The target is a Trichoplax protein, annotated as an IMS import disulfide relay-system CHCH-CHCH-like Cx9C domain-containing protein.

Target sequence, possibly a single domain: MADDETAVPLEEAINFAAQGCMSEVEAYADCVSKNRRTWYKECKEHKFNLNKCTAESPIIVTIKRECSAGYNLCLRDNPTNPYACNKELRAFAKCAKDILEKATAEGQ

Starting 83-residue minibinder: DLRERVRRALDYAQLRQLATDLSPEQLAAAFVAFLRQEIGPLSESLARKIAERFENFSPPPARTAGALEAIIEDFAELIEEDQ

Backbone model:
């Protein structure tokens, strides 16, 4: 259930992380646009580079470190039904939103 | 509509990716599971094709939304062709 409360922090986190990875973003997007039927084969290296840059982004590292424990624990307890953890997902999203708001206010 | 449902499944998988350190295979399995919840049963053959494509997906930011739309369309066409 990806509603506005969860989708908005996801989009904001991706956009924030992309600021430090713009070359990788542009390379991946260009590759996908040029290879619309075969992107998943042709753009593997670009996807790897973008994921690596994004995963190393301080905002993503911080969100994972500070916000993920409750949701991770719930997912381990409910391996066959990911929707069982909606409360924990909303708590994760709220935590991530607070971190993003602080980062934005500080000029990041 | 199918494109909206594909997008929601992508959103769920990306949230899980953001929250966890799952392997690419585990994330692709989660995407297939979310997609099954959105659109119903998927054959094993279709599920494997979807997982393979998802393993090479990275969410593009809003400024490159055209790439996201192309990816969503590719998933939707793959599903429509199988059905």
């Amino acid at each position: 259930m990806a509603d506005d409360e969860t989708a908005v922090p996801l989009e904001e986190a991706i956009n924030f992380a992309a600021q430090g990875c713009m070359s990788e973003v542009e390379a991946y997007a260009d590759c996908v646009s040029k290879n619309r039927r075969t992107w998943y084969k042709e753009c593997k290296e670009h996807k790897f580079n973008l994921n690596k840059c994004t995963a190393e982004s301080p905002i993503i590292v911080t969100i994972k470190r500070e916000c993920s424990a409750g949701y991770n624990l719930c997912l381990r307890d409910n391996p066959t039904n990911p929707y069982a953890c909606n409360k924990e997902l909303r708590a994760f999203a709220k935590c991530a939103k607070d971190i993003l708001e602080k980062a934005t206010a500080e000029g990041q | 509509d199918l494109r909206e449902r594909v997008r929601r499944a992508l959103d769920y998988a990306q949230l899980r990716q953001l929250a966890t350190d799952l392997s690419p295979e585990q994330l692709a399995a989660a995407f297939v599971a979310f997609l099954r919840q959105e659109i119903g049963p998927l054959s094993e053959s279709l599920a494997r094709k979807i997982a393979e494509r998802f393993e090479n997906f990275s969410p593009p930011p809003a400024r490159t939304a055209g790439a996201l739309e192309a990816i969503i369309e590719d998933f939707a066409e793959l599903i429509e062709e199988d059905q």

The site has two main patches. Binder helices 1 and 2 meet the target around Leu10, Tyr71, Tyr83 and Phe92, while helices 3 and 4 and their connecting loop lie against its Tyr28, Trp39 and Tyr40. Every structure and binding outcome here is computed, not measured. Replaced residues are always the binder's, and the residues they touch are the target's.

## Trial 1: Glu38 and Phe57

Q: Glu38, in helix 2, grazes Tyr83, and loop residue Phe57 rests on Trp39. Do Glu38 to Tyr and Phe57 to Lys weaken binding?

A: Yes, predicted binding is far weaker. Neither new residue holds a contact, and the binder shifts position. Losing the aromatic pairing with Trp39 may matter, though the two effects can't be separated.

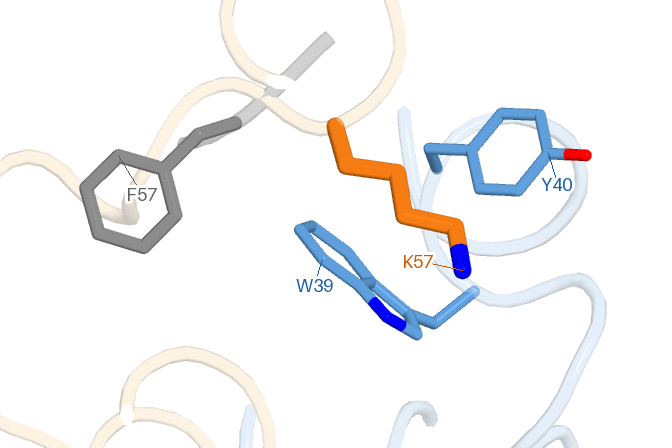
Phe57 to Lys near target Trp39 and Tyr40 (blue), with the old side chain gray, the new one orange and the old binder overlaid on the new pose. In every panel, a dashed line is a polar contact in that particular model; the description keeps to bonds found in a majority of the models.

## Trial 2: Glu55

Q: Glu55, in helix 3, hydrogen-bonds to Lys47 through its backbone. Should I worry about Glu55 to Arg?

A: No, it seems to leave predicted binding alone. The backbone bond survives, which may be why reversing the charge matters little. Glu55 stays.

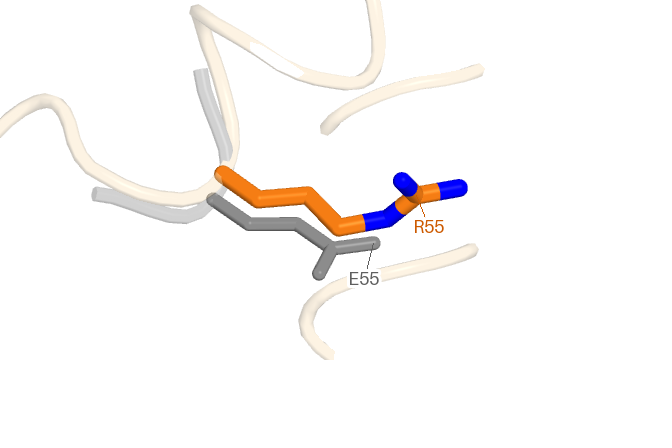
Glu55 to Arg, with no target residue close enough to draw.

## Trial 3: Gln37

Q: Gln37, in helix 2, lies against Tyr83. Does Gln37 to Arg improve binding?

A: Yes, the prediction improves, making this the best design so far. The arginine packs against Asn81 and Pro82, so its length may help it reach that target loop.

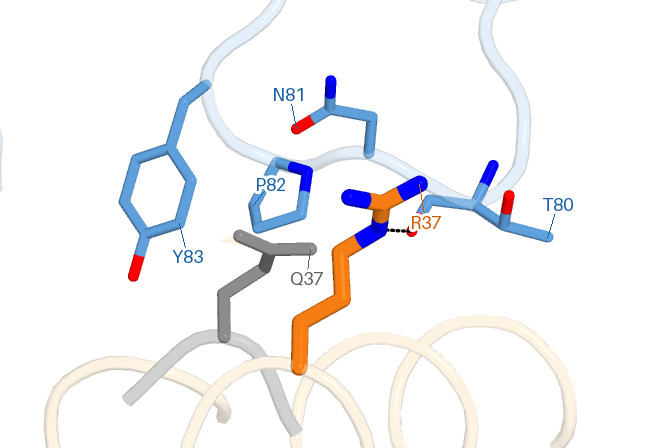
Gln37 to Arg beside target Thr80, Asn81, Pro82 and Tyr83.

## Trial 4: Arg16

Q: Arg16, in helix 1, touches Leu75 and hydrogen-bonds to the Pro79 backbone. Does Arg16 to Leu beat the best design so far?

A: No, predicted binding weakens, so Arg16 stays. Leucine trades both contacts for Tyr71, perhaps because it is too short to reach them.

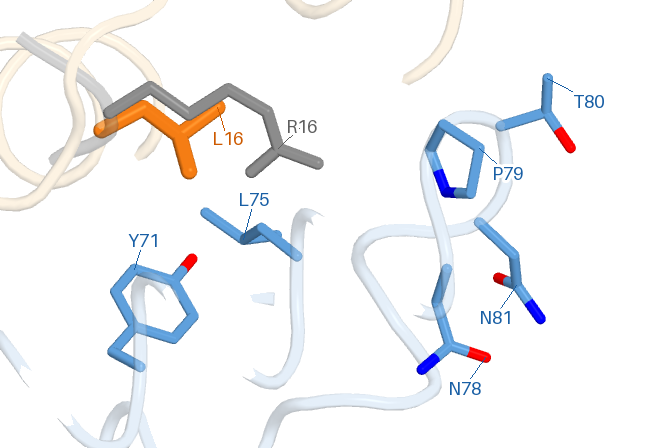
Arg16 to Leu near target Tyr71, Leu75 and Pro79.

## Trial 5: Ala33 and Ser58

Q: Ala33, in helix 2, brushes Thr80. Loop residue Ser58 hydrogen-bonds to Tyr28 and Asn51 and lies against Lys47 and Leu50. Do Ala33 to Glu and Ser58 to Ala weaken binding?

A: Yes, it is predicted to be weaker, and both are dropped. Glu33 finds no lasting partner, while Ala58 loses both hydrogen bonds. The missing hydroxyl could contribute, but either replacement may be responsible.

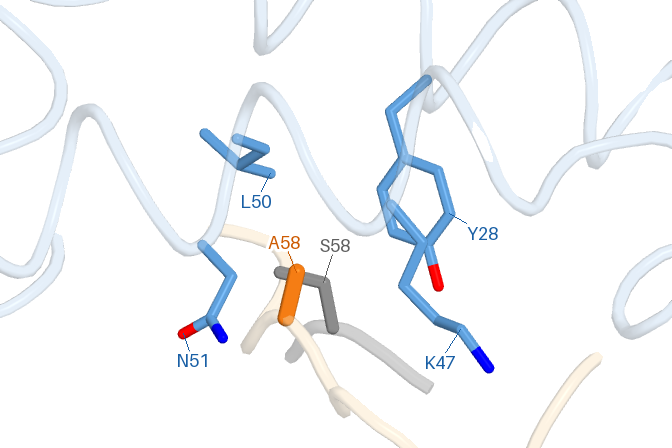
Ser58 to Ala among target Tyr28, Lys47, Leu50 and Asn51.

## Trial 6: Leu18 and Asn56

Q: Leu18, in helix 1, nestles against Ile60 and Phe92. Asn56, in helix 3, touches Lys44 and hydrogen-bonds to Tyr28 and the Tyr40 backbone. Could Leu18 to Ile with Asn56 to Phe wreck binding?

A: Binding is predicted to worsen, so neither stays. Ile18 moves over to Leu10 and Ile14, and Phe56 gains Phe48 but loses both hydrogen bonds. The new hydrophobic contacts apparently don't repay the losses.

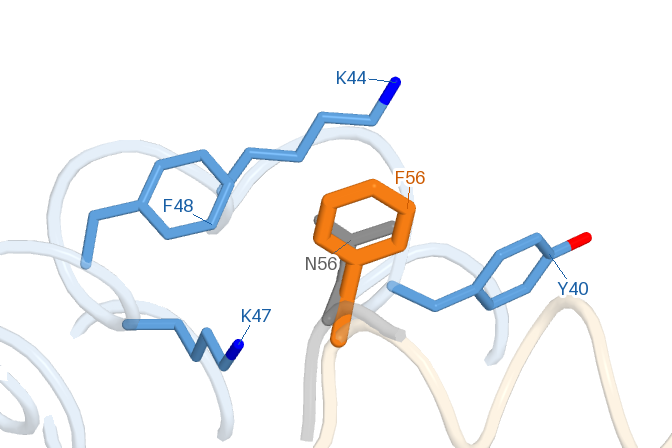
Asn56 to Phe beside target Tyr40, Lys44, Lys47 and Phe48.

## Trial 7: Tyr12 and Ala62

Q: Tyr12, in helix 1, leans on Tyr83, and the backbone of loop residue Ala62 hydrogen-bonds to Asn15. Do Tyr12 to His and Ala62 to Ser improve binding?

A: No, predicted binding gets worse, and both are discarded. Ser62 adds a hydrogen bond to Asn15, but His12 only skims Leu89. The smaller ring is a plausible suspect.

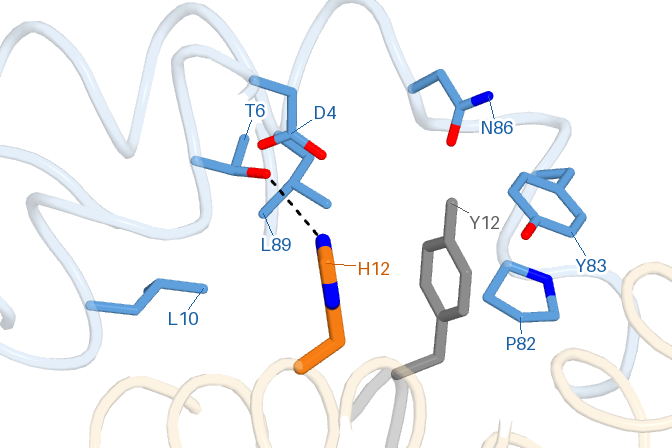
Tyr12 to His near target Pro82, Tyr83, Asn86 and Leu89.

## Trial 8: Phe57

Q: Phe57 sits against Trp39. Does Phe57 to Arg bring stronger binding than the best design so far?

A: No, modelled binding weakens sharply, so Phe57 stays. Arginine still touches Trp39 and adds a backbone hydrogen bond to Lys47, but binder Glu52 and Arg53 lose contacts nearby. Together with the lysine trial, this suggests that a flexible, positive side chain is a poor substitute for the ring.

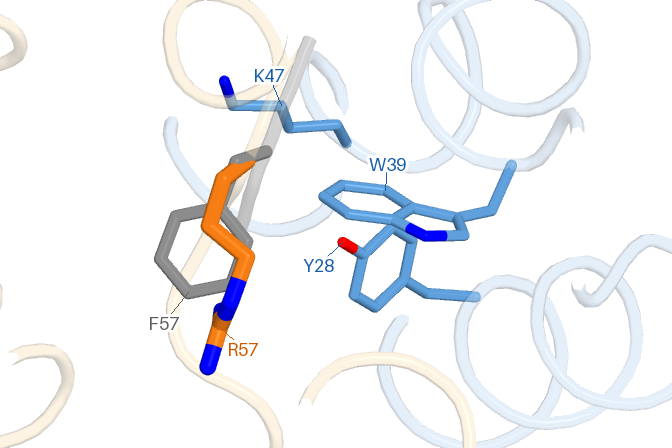
Phe57 to Arg with target Tyr28, Trp39 and Lys47.

## Trial 9: Pro60 and Thr64

Q: In the loop before helix 4, Pro60 has no lasting contact, and Thr64 touches Val25 and Ala29. Do Pro60 to Leu and Thr64 to Ala weaken binding?

A: No, they are predicted to strengthen it, and both join the best design so far. Leu60 packs against Tyr28, while Ala64 only grazes the threonine's partners. Covering an aromatic ring with leucine could explain the gain, though neither replacement is tested alone.

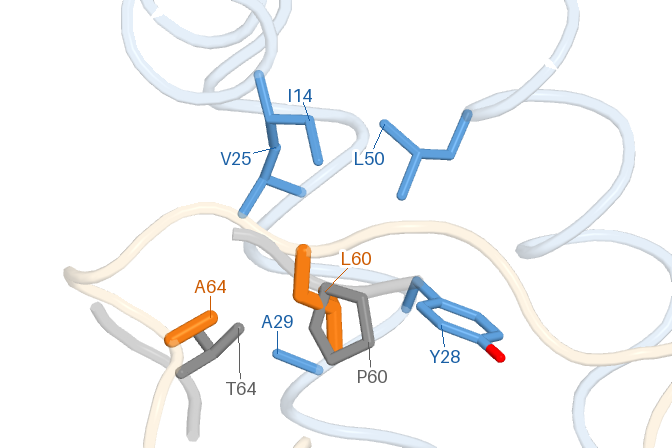
Pro60 to Leu and Thr64 to Ala near target Val25, Tyr28 and Ala29.

## Trial 10: Arg16 and Glu55

Q: Arg16 touches Leu75, and Glu55 has its backbone bond to Lys47. Should Arg16 to Ile with Glu55 to Leu worry me?

A: No, predicted binding holds about level, and neither is kept. Ile16 switches to Tyr71, and Leu55 preserves the backbone bond. Since leucine at 16 makes the same switch and fares worse, reach alone can't explain that position.

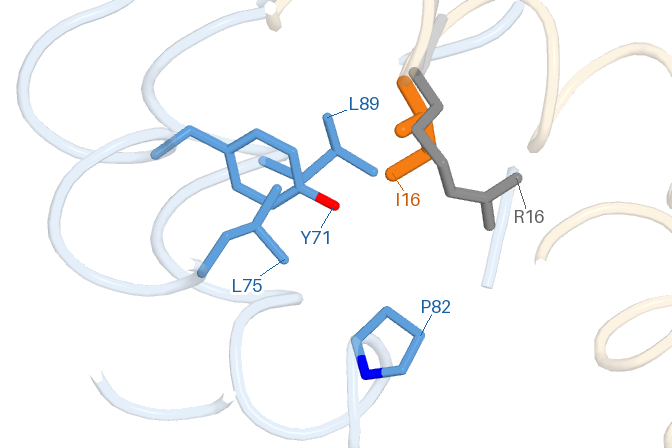
Arg16 to Ile near target Tyr71, Leu75, Pro82 and Leu89.

## Trial 11: Ala29

Q: Binder Ala29, in helix 2, has no stable contact with the target. Does Ala29 to Glu improve binding?

A: Yes, in the prediction, and this becomes the best design so far. Glu29 has no stable partner either, so the contacts don't explain the gain.

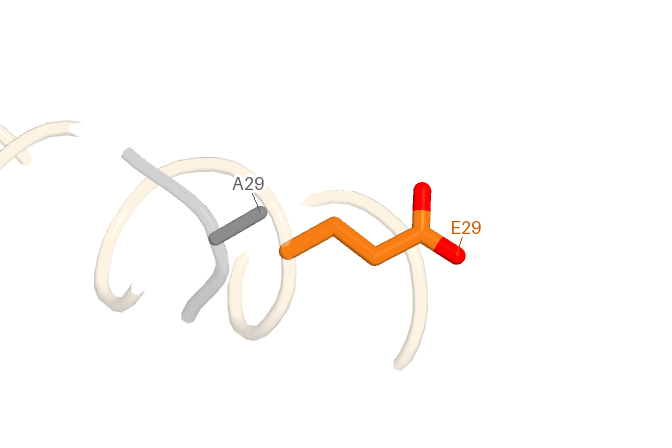
Ala29 to Glu, with no target residue near enough to show.

## Trial 12: Arg16

Q: Arg16 still rests on Leu75. Does Arg16 to Met outdo the best design so far?

A: No, predicted binding roughly matches it, so Arg16 remains. Methionine keeps Leu75 and adds Tyr71 and Pro82, but binder Ala19 and Arg37 each lose a hydrogen bond, possibly cancelling any benefit.

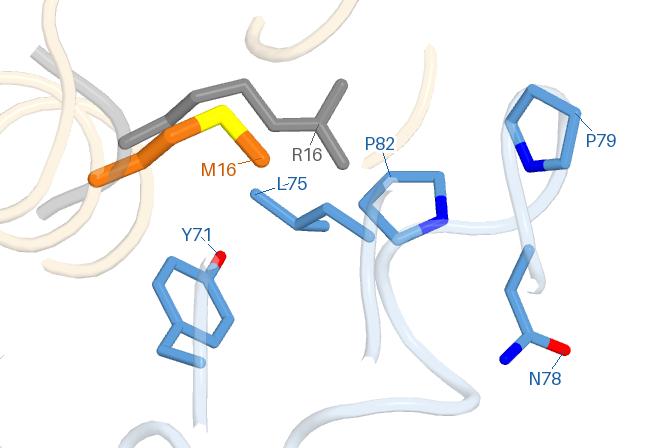
Arg16 to Met among target Tyr71, Leu75, Pro79 and Pro82.

## Trial 13: Tyr12 and Gln26

Q: Tyr12 now touches Ala2, Pro82, Tyr83 and Leu89, while Gln26, in helix 2, has no firm contact. Do Tyr12 to His and Gln26 to Arg weaken binding?

A: Yes, the prediction is weaker, and neither is carried forward. Arg26 just brushes Pro79. His12 leaves the tyrosine's partners to hydrogen-bond with Asp3, probably a poor trade.

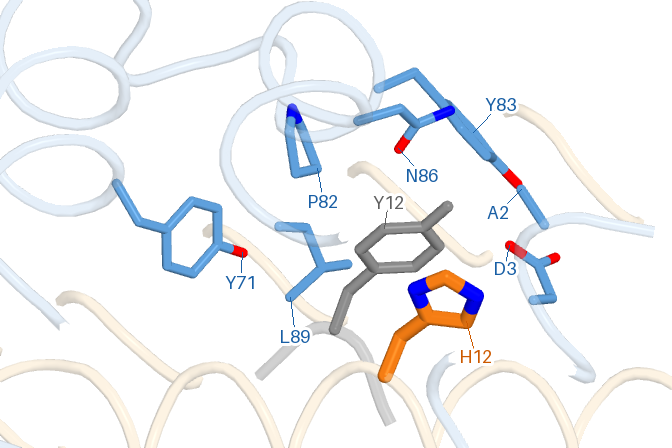
Tyr12 to His near target Ala2, Asp3, Pro82, Tyr83 and Leu89.

## Trial 14: Tyr12 and Ser58

Q: Tyr12 has those same partners, and Ser58 touches Leu50 and makes a backbone hydrogen bond to Tyr28. Is Tyr12 to His with Ser58 to Ala cause for concern?

A: Yes, binding is predicted to worsen, so both are dropped. Ala58 keeps the serine's contacts, whereas His12 scarcely reaches Leu89, making it the likelier cause.

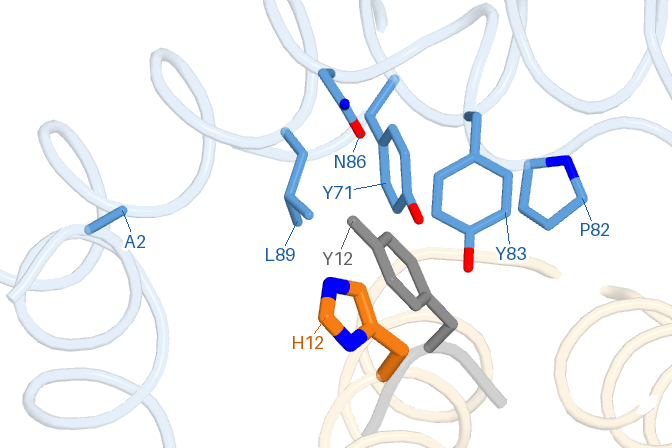
Tyr12 to His with target Ala2, Pro82, Tyr83 and Leu89.

## Trial 15: Tyr12

Q: Tyr12 spans Ala2, Pro82, Tyr83 and Leu89. Does Tyr12 to His alone improve binding?

A: No, it makes predicted binding worse, and Tyr12 stays. Histidine merely grazes Asp3. This replacement is harmful by itself, probably because the smaller, more polar ring can't cover this largely hydrophobic patch.

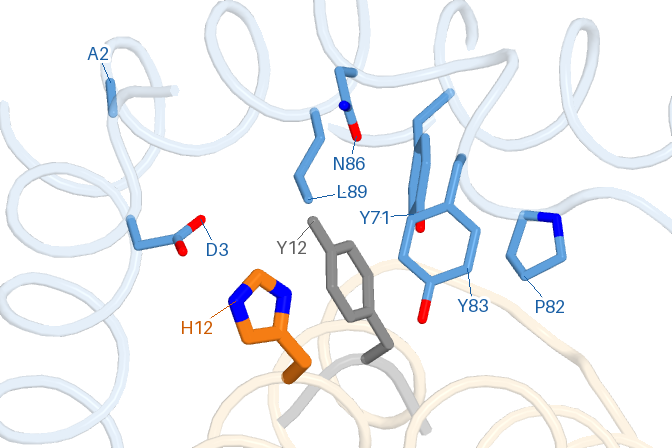
Tyr12 to His beside target Asp3, Pro82, Tyr83 and Leu89.

## Trial 16: Arg37

Q: Binder Arg37 lies against Asn81 and hydrogen-bonds to it. Does Arg37 to Val give stronger binding than the best design so far?

A: No, the prediction is about the same, so arginine stays. Valine packs against Tyr83 instead, suggesting that hydrophobic contact can stand in for the longer reach to Asn81.

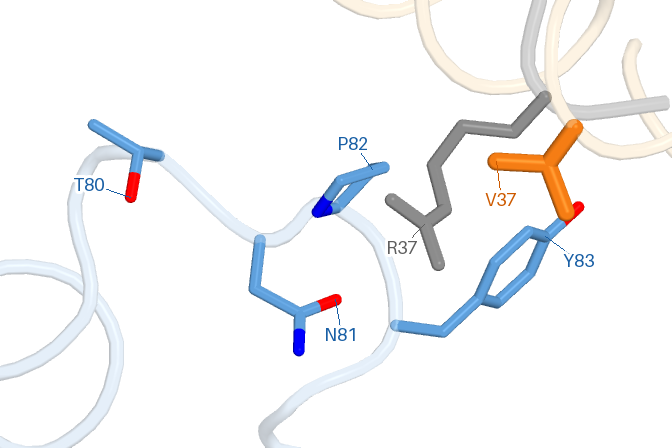
Arg37 to Val near target Thr80, Asn81, Pro82 and Tyr83.

## Trial 17: Glu55

Q: Glu55 meets Lys47 through its backbone. Does Glu55 to Trp weaken binding?

A: Yes, predicted binding is weaker, so Glu55 remains. The backbone bond persists, but binder Ala19 and Arg37 lose distant hydrogen bonds. The bulky ring may disturb the fit indirectly, though the local contacts don't show how.

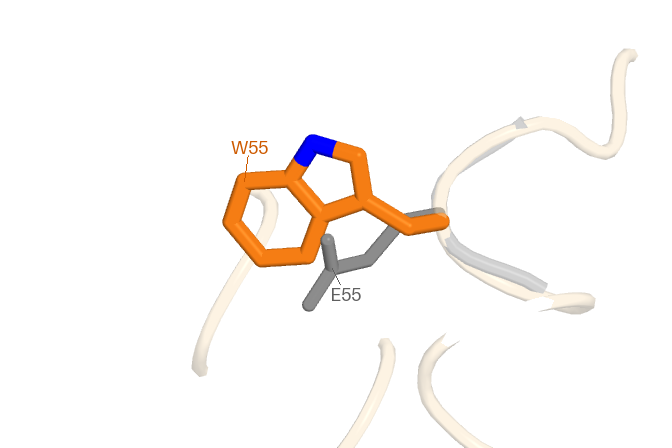
Glu55 to Trp, with no target residue close enough to appear.

## What this target wants

The overall best design carries Gln37 to Arg, Pro60 to Leu, Thr64 to Ala and Ala29 to Glu. Its modelled interface is confident, and its predicted binding is far better than the starting design's.

Final sequence: DLRERVRRALDYAQLRQLATDLSPEQLAEAFVAFLRREIGPLSESLARKIAERFENFSPLPARAAGALEAIIEDFAELIEEDQ

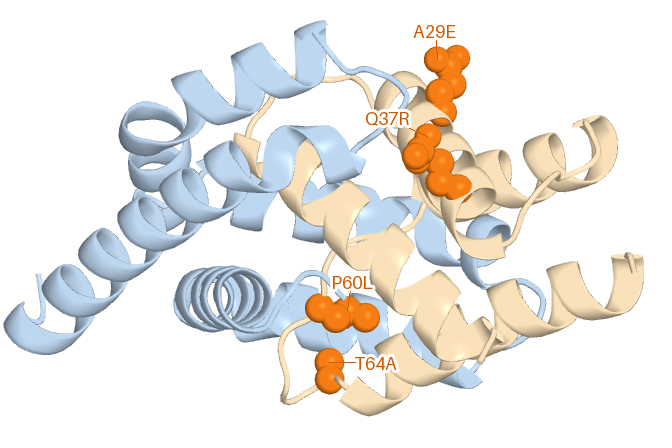
The final complex, with the target pale blue, the binder pale orange and the changed side chains as orange spheres.

The predictions favor large aromatic rings at two binder positions: Tyr12 against target Tyr83 and Leu89, and Phe57 against target Trp39. They also favor Leu60 on target Tyr28, paired with a small Ala64, and Glu29 for reasons the contacts don't reveal. With evidence only from paired replacements, they lean toward keeping binder Leu18 for hydrophobic packing and Asn56 and Ser58 for hydrogen bonding.

There is some freedom elsewhere on the binder. Position 37 takes arginine or valine, 16 takes arginine or methionine, and 55 tolerates either charge. The predictions argue against histidine at 12, leucine at 16, tryptophan at 55 and, most strongly, a positive side chain at 57.